The starting design is a helical minibinder of 80 residues, set against a VapC family toxin of a type II toxin-antitoxin system from Prosthecobacter sp. All structures and outcomes here come from a structure prediction model, and real binding may differ.

Target sequence: MSLTIDGSVWIAAADATDKFHQPSRDLLRKIVAAGIAVIQPAFGSTEVACALARRLRDGVQGQQLTRSLMNRMVTSEIAMDTAFLNEAENIGTSQFLRGADALYATVARQSQSPLVSWDNEHLQRADGITPIDWLAANP

Starting design: SRRRRRRRRAAMERFRRIVQELLRELSSAGNPAEQQEVIDRFDPEEIRELMERLRDEDDEDEEDREETDRYYQIFLLLML

From the binder's first helix, Leu23, Leu26 and Ser27 lie along the target helix that carries Gln61 to Ser68, while Gln35 of the second helix hydrogen bonds to the backbone of target Asn71. The fourth helix and tail contribute Arg70, Gln73, Ile74, Leu77, Leu78 and Leu80, which cover a largely nonpolar stretch of the target including Ala14, Leu28, Leu56, Leu65, Leu69 and Met73. This design serves as the first lead.

## Round 1: A29S, I74L, L77G

Binder Ala29 grazes target Asn71, Ile74 rests on target Leu65, and Leu77 sits against target Ala13, Ala14 and Leu69. Replacing all three gives a predicted loss, with no reliable pose. Glycine removes a nonpolar side chain and tends to loosen helices, making it a plausible cause, though it is not tested alone.

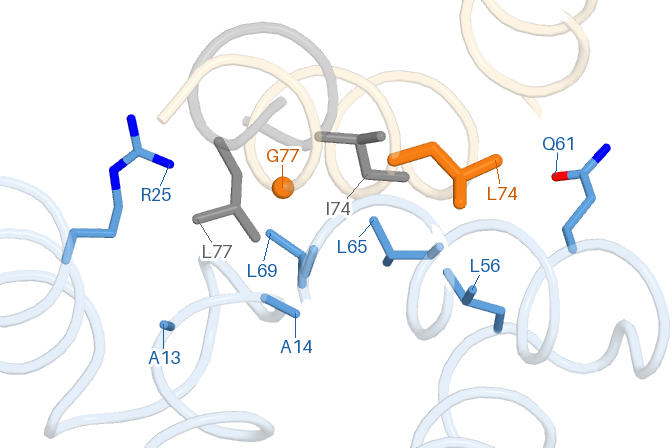
L77G and I74L near target Ala13, Ala14, Leu65 and Leu69, with old side chains in gray, new ones in orange and target residues in blue. Dashes in these pictures mark polar contacts in a single prediction; the discussion ignores those that don't recur across predictions.

## Round 2: L76Y, L80A

Binder Leu76 only brushes target Arg25. The terminal Leu80 lies against target Leu28, Arg29 and Met73, with a backbone hydrogen bond to Arg72. The predicted effect is negative, and the binder cannot be placed with confidence. Alanine may be too short to cover the patch under Leu80.

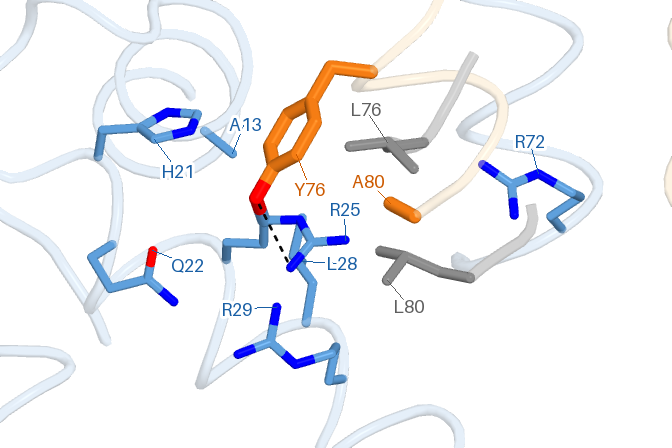
L80A and L76Y beside target Arg25, Leu28, Arg29 and Arg72.

## Round 3: L76M, L80F

The same two binder leucines, one near target Arg25 and one on the Leu28 and Met73 patch, become methionine and phenylalanine. This pair is expected to hurt, and the pose is uncertain. Both replacements are nonpolar, so hydrophobicity alone seems insufficient for at least one of these sites.

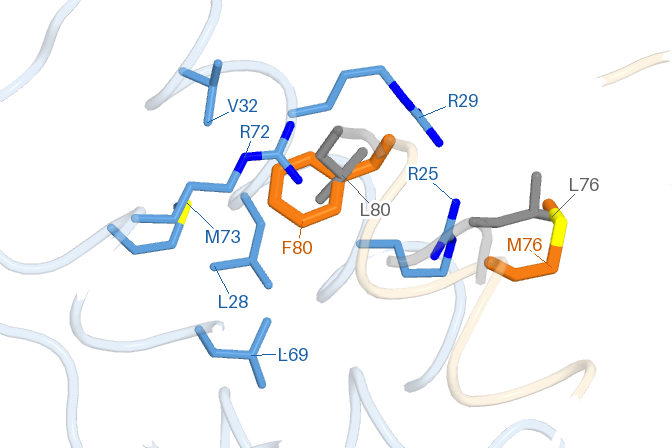
L80F and L76M with target Arg25, Leu28, Arg29 and Met73.

## Round 4: L77K

Lysine replaces the binder leucine that contacts target Ala13, Ala14 and Leu69. The modelled interaction gets weaker and no dependable pose emerges. A charged amine probably fares poorly in this nonpolar hollow, where it would give up contact with water.

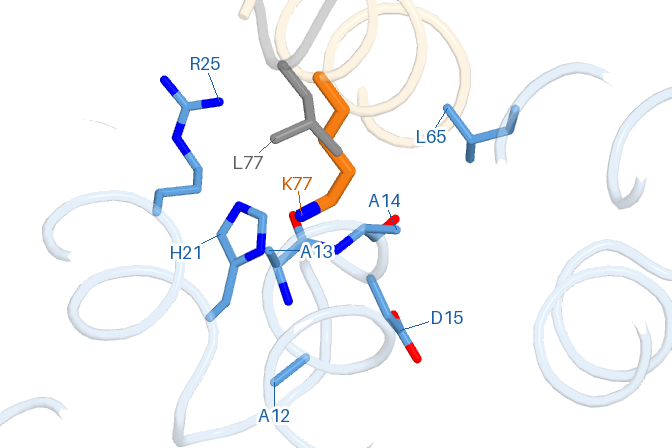
L77K, overlaid on the lead's pose, near target Ala13, Ala14 and Leu65.

## Round 5: L76R

Binder Leu76, in slight contact with target Arg25, becomes arginine. The result is a predicted gain, and this variant becomes the current lead. Arg76 lies against Arg25 and forms a backbone hydrogen bond with it. Binder Tyr71 gains a hydrogen bond to target Gln61, Ile74 reaches target Leu56, and Leu80 meets Arg25, while Gln73 loses its bond to target His21. Arginines can pack together despite their like charges, and the added contacts presumably outweigh the repulsion.

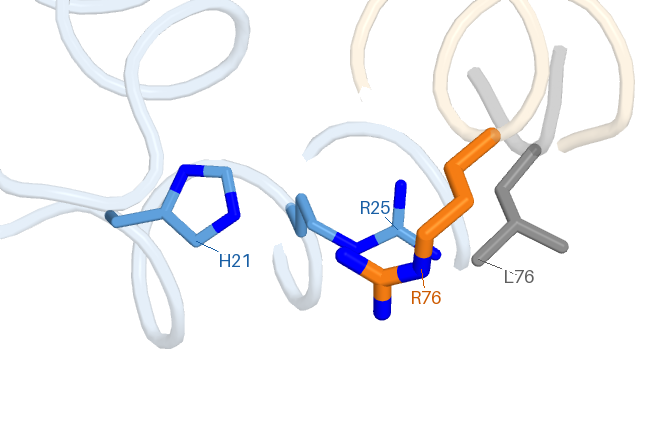
L76R beside target His21 and Arg25.

## Round 6: Q20Y

Gln20, on the binder's first helix, makes glancing contact with target Gln61. Tyrosine here is expected to hurt, and it leaves the binder's position unresolved. The ring may crowd this polar edge, but the contacts offer no firm explanation.

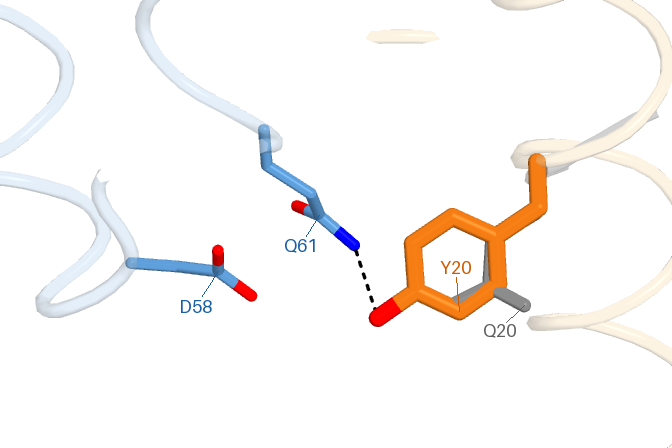
Q20Y near target Asp58 and Gln61.

## Round 7: L26Q, L77F

Binder Leu26 now just skims target Ser68 and Asn71, and Leu77 occupies the hollow at target Ala13, Ala14 and Leu69. Together the substitutions have a negative predicted effect. Phe77 keeps those contacts and adds target Leu65, while Gln26 barely reaches Ser68. Binder Gln35 gains bonds to the target backbone, but Leu23 and Ser27 lose their backbone hydrogen bonds to target Ser68, and Ser27 also loses one to Asn71. Either substitution could be shifting the first helix.

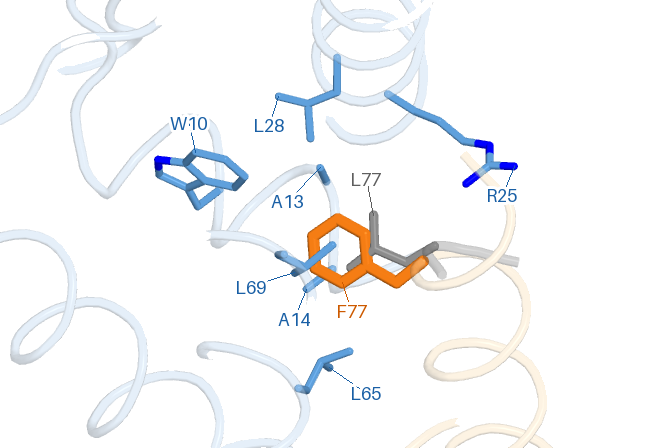
L77F among target Ala13, Ala14, Leu65 and Leu69.

## Round 8: L77V, L78M, L80P

Binder Leu77 fills the hollow by target Ala14, Leu78 rests on target Leu65, and Leu80 covers target Arg25, Leu28, Arg29 and Met73. The last two also make backbone hydrogen bonds with target Arg72. The modelled interaction gets much weaker, with no credible pose. Proline restricts the backbone and could misdirect the tail, although the three effects cannot be separated.

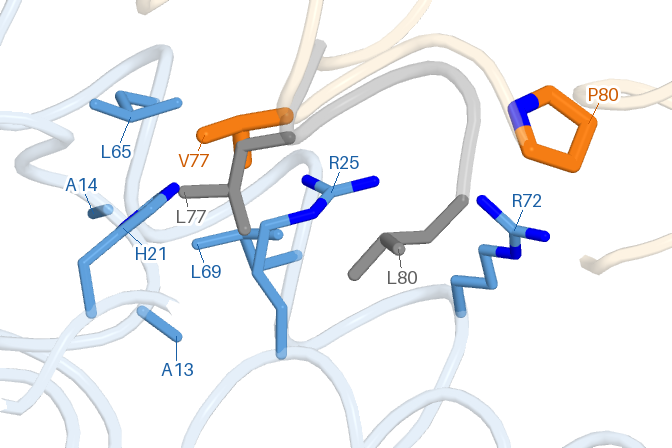
L77V and L80P near target Ala14, Arg25, Leu69 and Arg72.

## Round 9: Q35N, L77W

Binder Gln35 bonds to the backbone of target Asn71 and leans on Arg72, while Leu77 contacts target Ala13, Ala14 and Leu69. A predicted loss follows. The shorter Asn35 still touches Arg72 but drops the hydrogen bond, and Trp77 trades Ala13 for target Leu65. Binder Ala29 and Arg70 pick up hydrogen bonds, yet Leu23 and Ser27 again lose theirs to target Ser68. The resemblance to round 7 suggests that a large ring at position 77 disturbs the first helix.

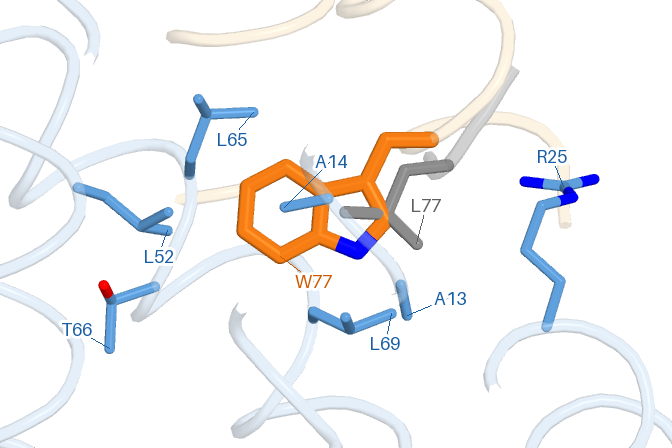
L77W among target Ala13, Ala14, Leu65 and Leu69.

## Round 10: E66Y, M79W

Binder Glu66 and Met79 lie at the margins, lightly touching target Arg57 and Arg72, respectively. Two aromatic residues in their place are expected to hurt, and no clear pose is found. Removing a negative charge near Arg57 or adding bulk near Arg72 might be responsible.

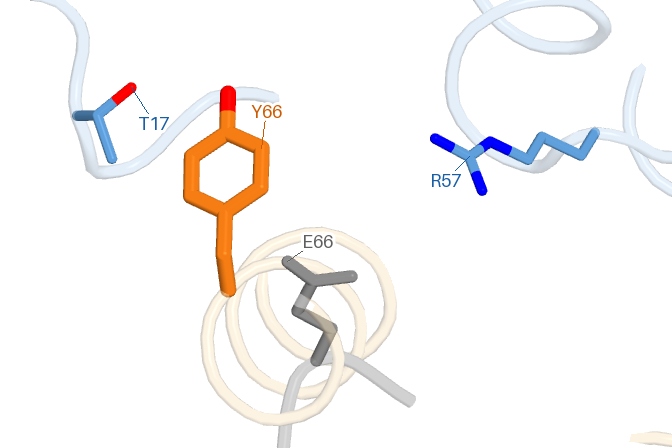
E66Y near target Thr17 and Arg57.

## Round 11: L77F

Phenylalanine alone now replaces binder Leu77 against target Ala13, Ala14 and Leu69. The predicted effect is negative, with an unreliable pose. Phe77 is therefore unfavorable even without L26Q, probably because the hollow accommodates a rigid ring poorly.

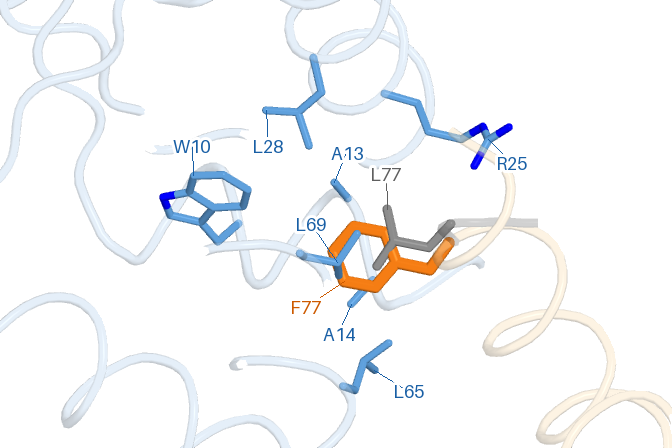
L77F with target Trp10, Ala13, Ala14, Leu65 and Leu69.

## Round 12: S27G, G30P

Binder Ser27 lies against target Arg67 and Ser68, with backbone hydrogen bonds to Ser68 and Asn71. Gly30, in the following loop, has no stable contact. The modelled interaction gets stronger, and both substitutions join L76R in the lead. Gly27 keeps only the Ser68 bond, and Pro30 has no steady partner. Binder Leu26 and Ala29 now make backbone hydrogen bonds with Asn71, while Gln35 loses its bond there. Glycine may allow a closer approach and proline may stiffen the loop, but neither is tested separately.

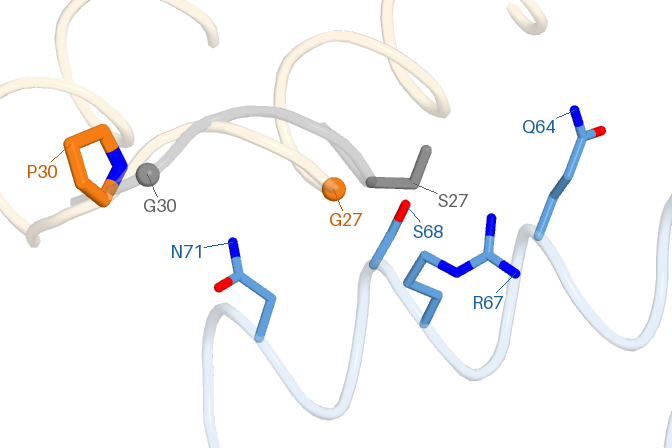
S27G and G30P near target Arg67, Ser68 and Asn71.

## Round 13: R24A, L26M

Binder Arg24 has no lasting contact with the target, and Leu26 makes a backbone hydrogen bond with target Asn71. The pair is expected to help and is carried forward. Ala24 and Met26 only graze target Gln64 and Ser68, respectively. Binder Leu23 and Gly27 lose their bonds to Ser68, but Leu23 settles on target Gln61, Pro32 meets target Arg72, and Gln35 bonds to the Ser68 backbone. The benefit may come from this reseating, or from removing a positive charge near an arginine-rich surface.

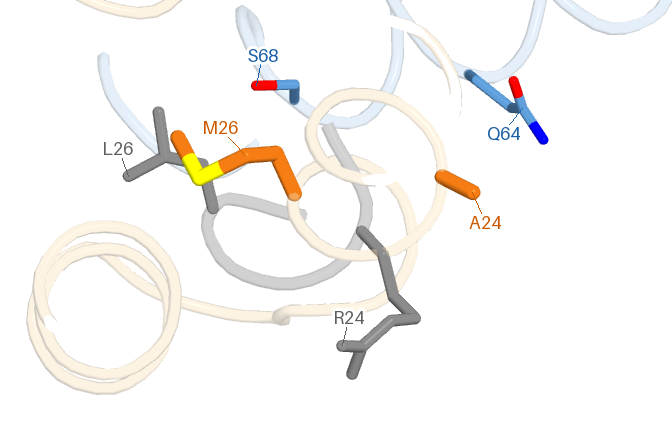
L26M and R24A beside target Gln64 and Ser68.

## Round 14: P44I, E67A, L77V

Binder Pro44 and Glu67 make no steady contact, while Leu77 currently touches target Ala13, Ala14 and Leu65. The predicted effect is positive, and all three substitutions enter the lead. Val77 nestles against target Ala14, Leu65 and Leu69, and binder Leu78 loses its backbone bond to target Arg72. Ile44 and Ala67 remain without steady partners, so any contribution is probably through the binder's fold. Valine appears to fit the hollow, which suggests that its companions caused the loss in round 8, though it cannot be credited alone here.

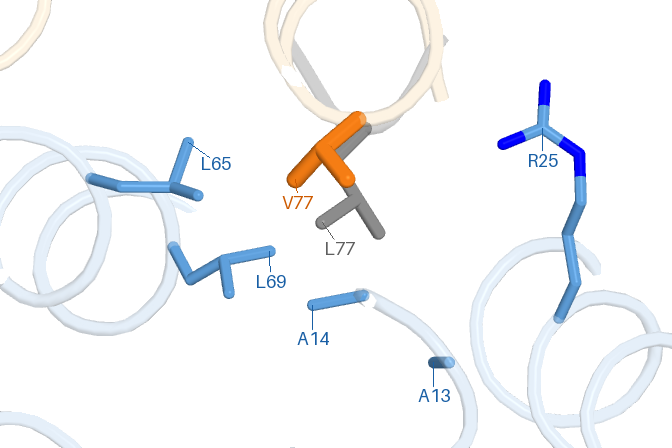
L77V among target Ala13, Ala14, Leu65 and Leu69.

## Round 15: M26K, L80M

Binder Met26 brushes target Ser68, and Leu80 covers target Arg25, Leu28 and Met73, with a backbone bond to Arg72. Changing both brings a large predicted loss and no trustworthy pose. Lysine adds positive charge near the target's arginines, and flexible methionine may seat the tail less firmly than leucine.

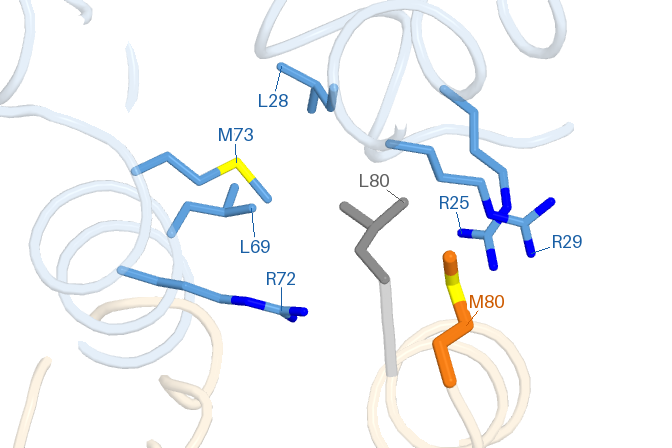
L80M, overlaid on the lead's pose, near target Arg25, Leu28, Arg72 and Met73.

## Round 16: P30S, L78E, L80N

Binder Pro30 just reaches target Asn71, Leu78 rests on target Leu65, and Leu80 lies on target Arg25, Leu28 and Met73. The predicted effect is strongly negative, and the pose is again uncertain. Placing a charged and a polar side chain on nonpolar patches is the likeliest cause, although losing the loop proline may contribute.

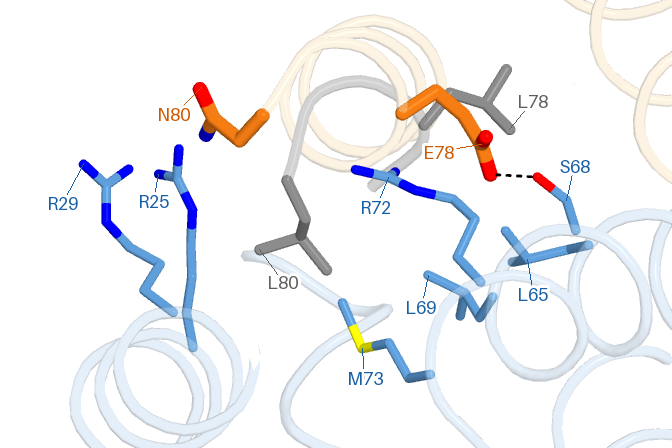
L80N and L78E near target Arg25, Leu65, Leu69 and Met73.

## Round 17: Q73M

Binder Gln73, which contacts target Ala16, becomes methionine. The modelled interaction gets stronger, and the substitution is kept. Met73 reaches target Ala14, Arg55 and Leu56, where a flexible nonpolar chain plausibly suits the surface better than an amide. Binder Arg70 gains contact with target Arg57. At target Arg72, binder Gln35 exchanges packing for a hydrogen bond, and the backbone bond passes from Leu80 to Val77.

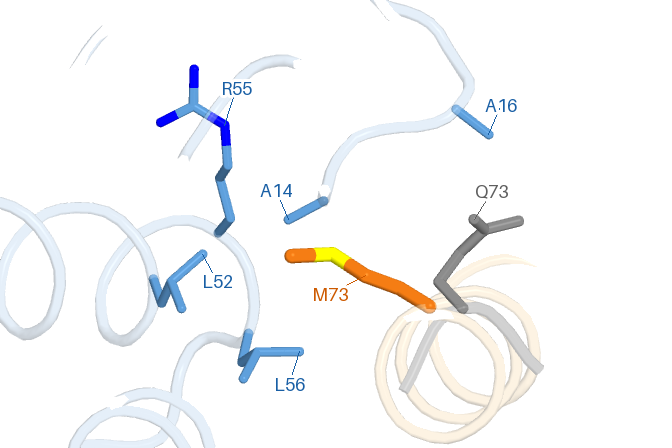
Q73M among target Ala14, Ala16, Arg55 and Leu56.

## The final design

The best design overall is the lead after round 17, carrying R24A, L26M, S27G, G30P, P44I, E67A, Q73M, L76R and L77V. Its predicted interaction is much stronger than that of the starting design, and its interface is modelled with confidence.

Final design: SRRRRRRRRAAMERFRRIVQELLAEMGSAPNPAEQQEVIDRFDIEEIRELMERLRDEDDEDEEDREATDRYYMIFRVLML

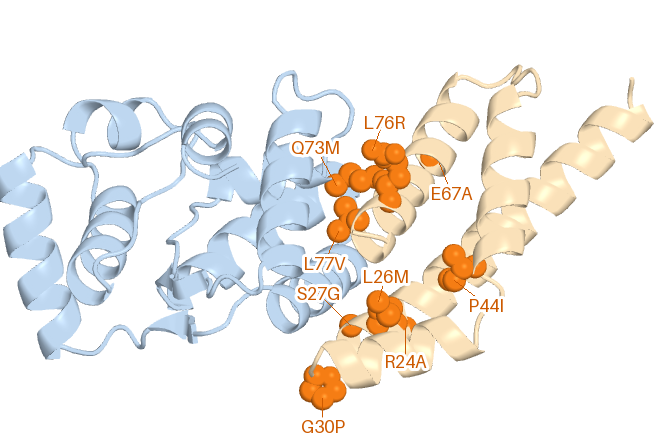
The final complex, with the target in pale blue, the binder in pale orange and side chains that differ from the start as orange spheres.

## What the target favors

The predictions favor a nonpolar, aliphatic face on the binder's fourth helix: Met73 against target Ala14, Arg55 and Leu56, Ile74 against Leu56 and Leu65, and Leu78 against Leu65. Binder position 77 suits valine or leucine in the hollow formed by target Ala14, Leu65 and Leu69. Leucine is best retained at position 80, against target Arg25 and Met73, since every variant replacing it fares worse, though always alongside other substitutions.

Around this core, the modelled interface uses polar side chains. Binder Arg76 bonds to target His21 and Arg25, Arg70 to the Leu56 backbone, Tyr71 to Gln61, and Gln35 to Ser68 and Arg72. Binder Leu23 packs against target Gln61, Gln64 and Leu65, and the loop shaped by Gly27 and Pro30 brings Ala29 to target Asn71.

The predictions most clearly disfavor lysine or phenylalanine at binder position 77 and tyrosine at position 20. With less certainty, they also argue against glycine or tryptophan at 77, charged or polar residues at 78 and 80, and added aromatic bulk at the margins.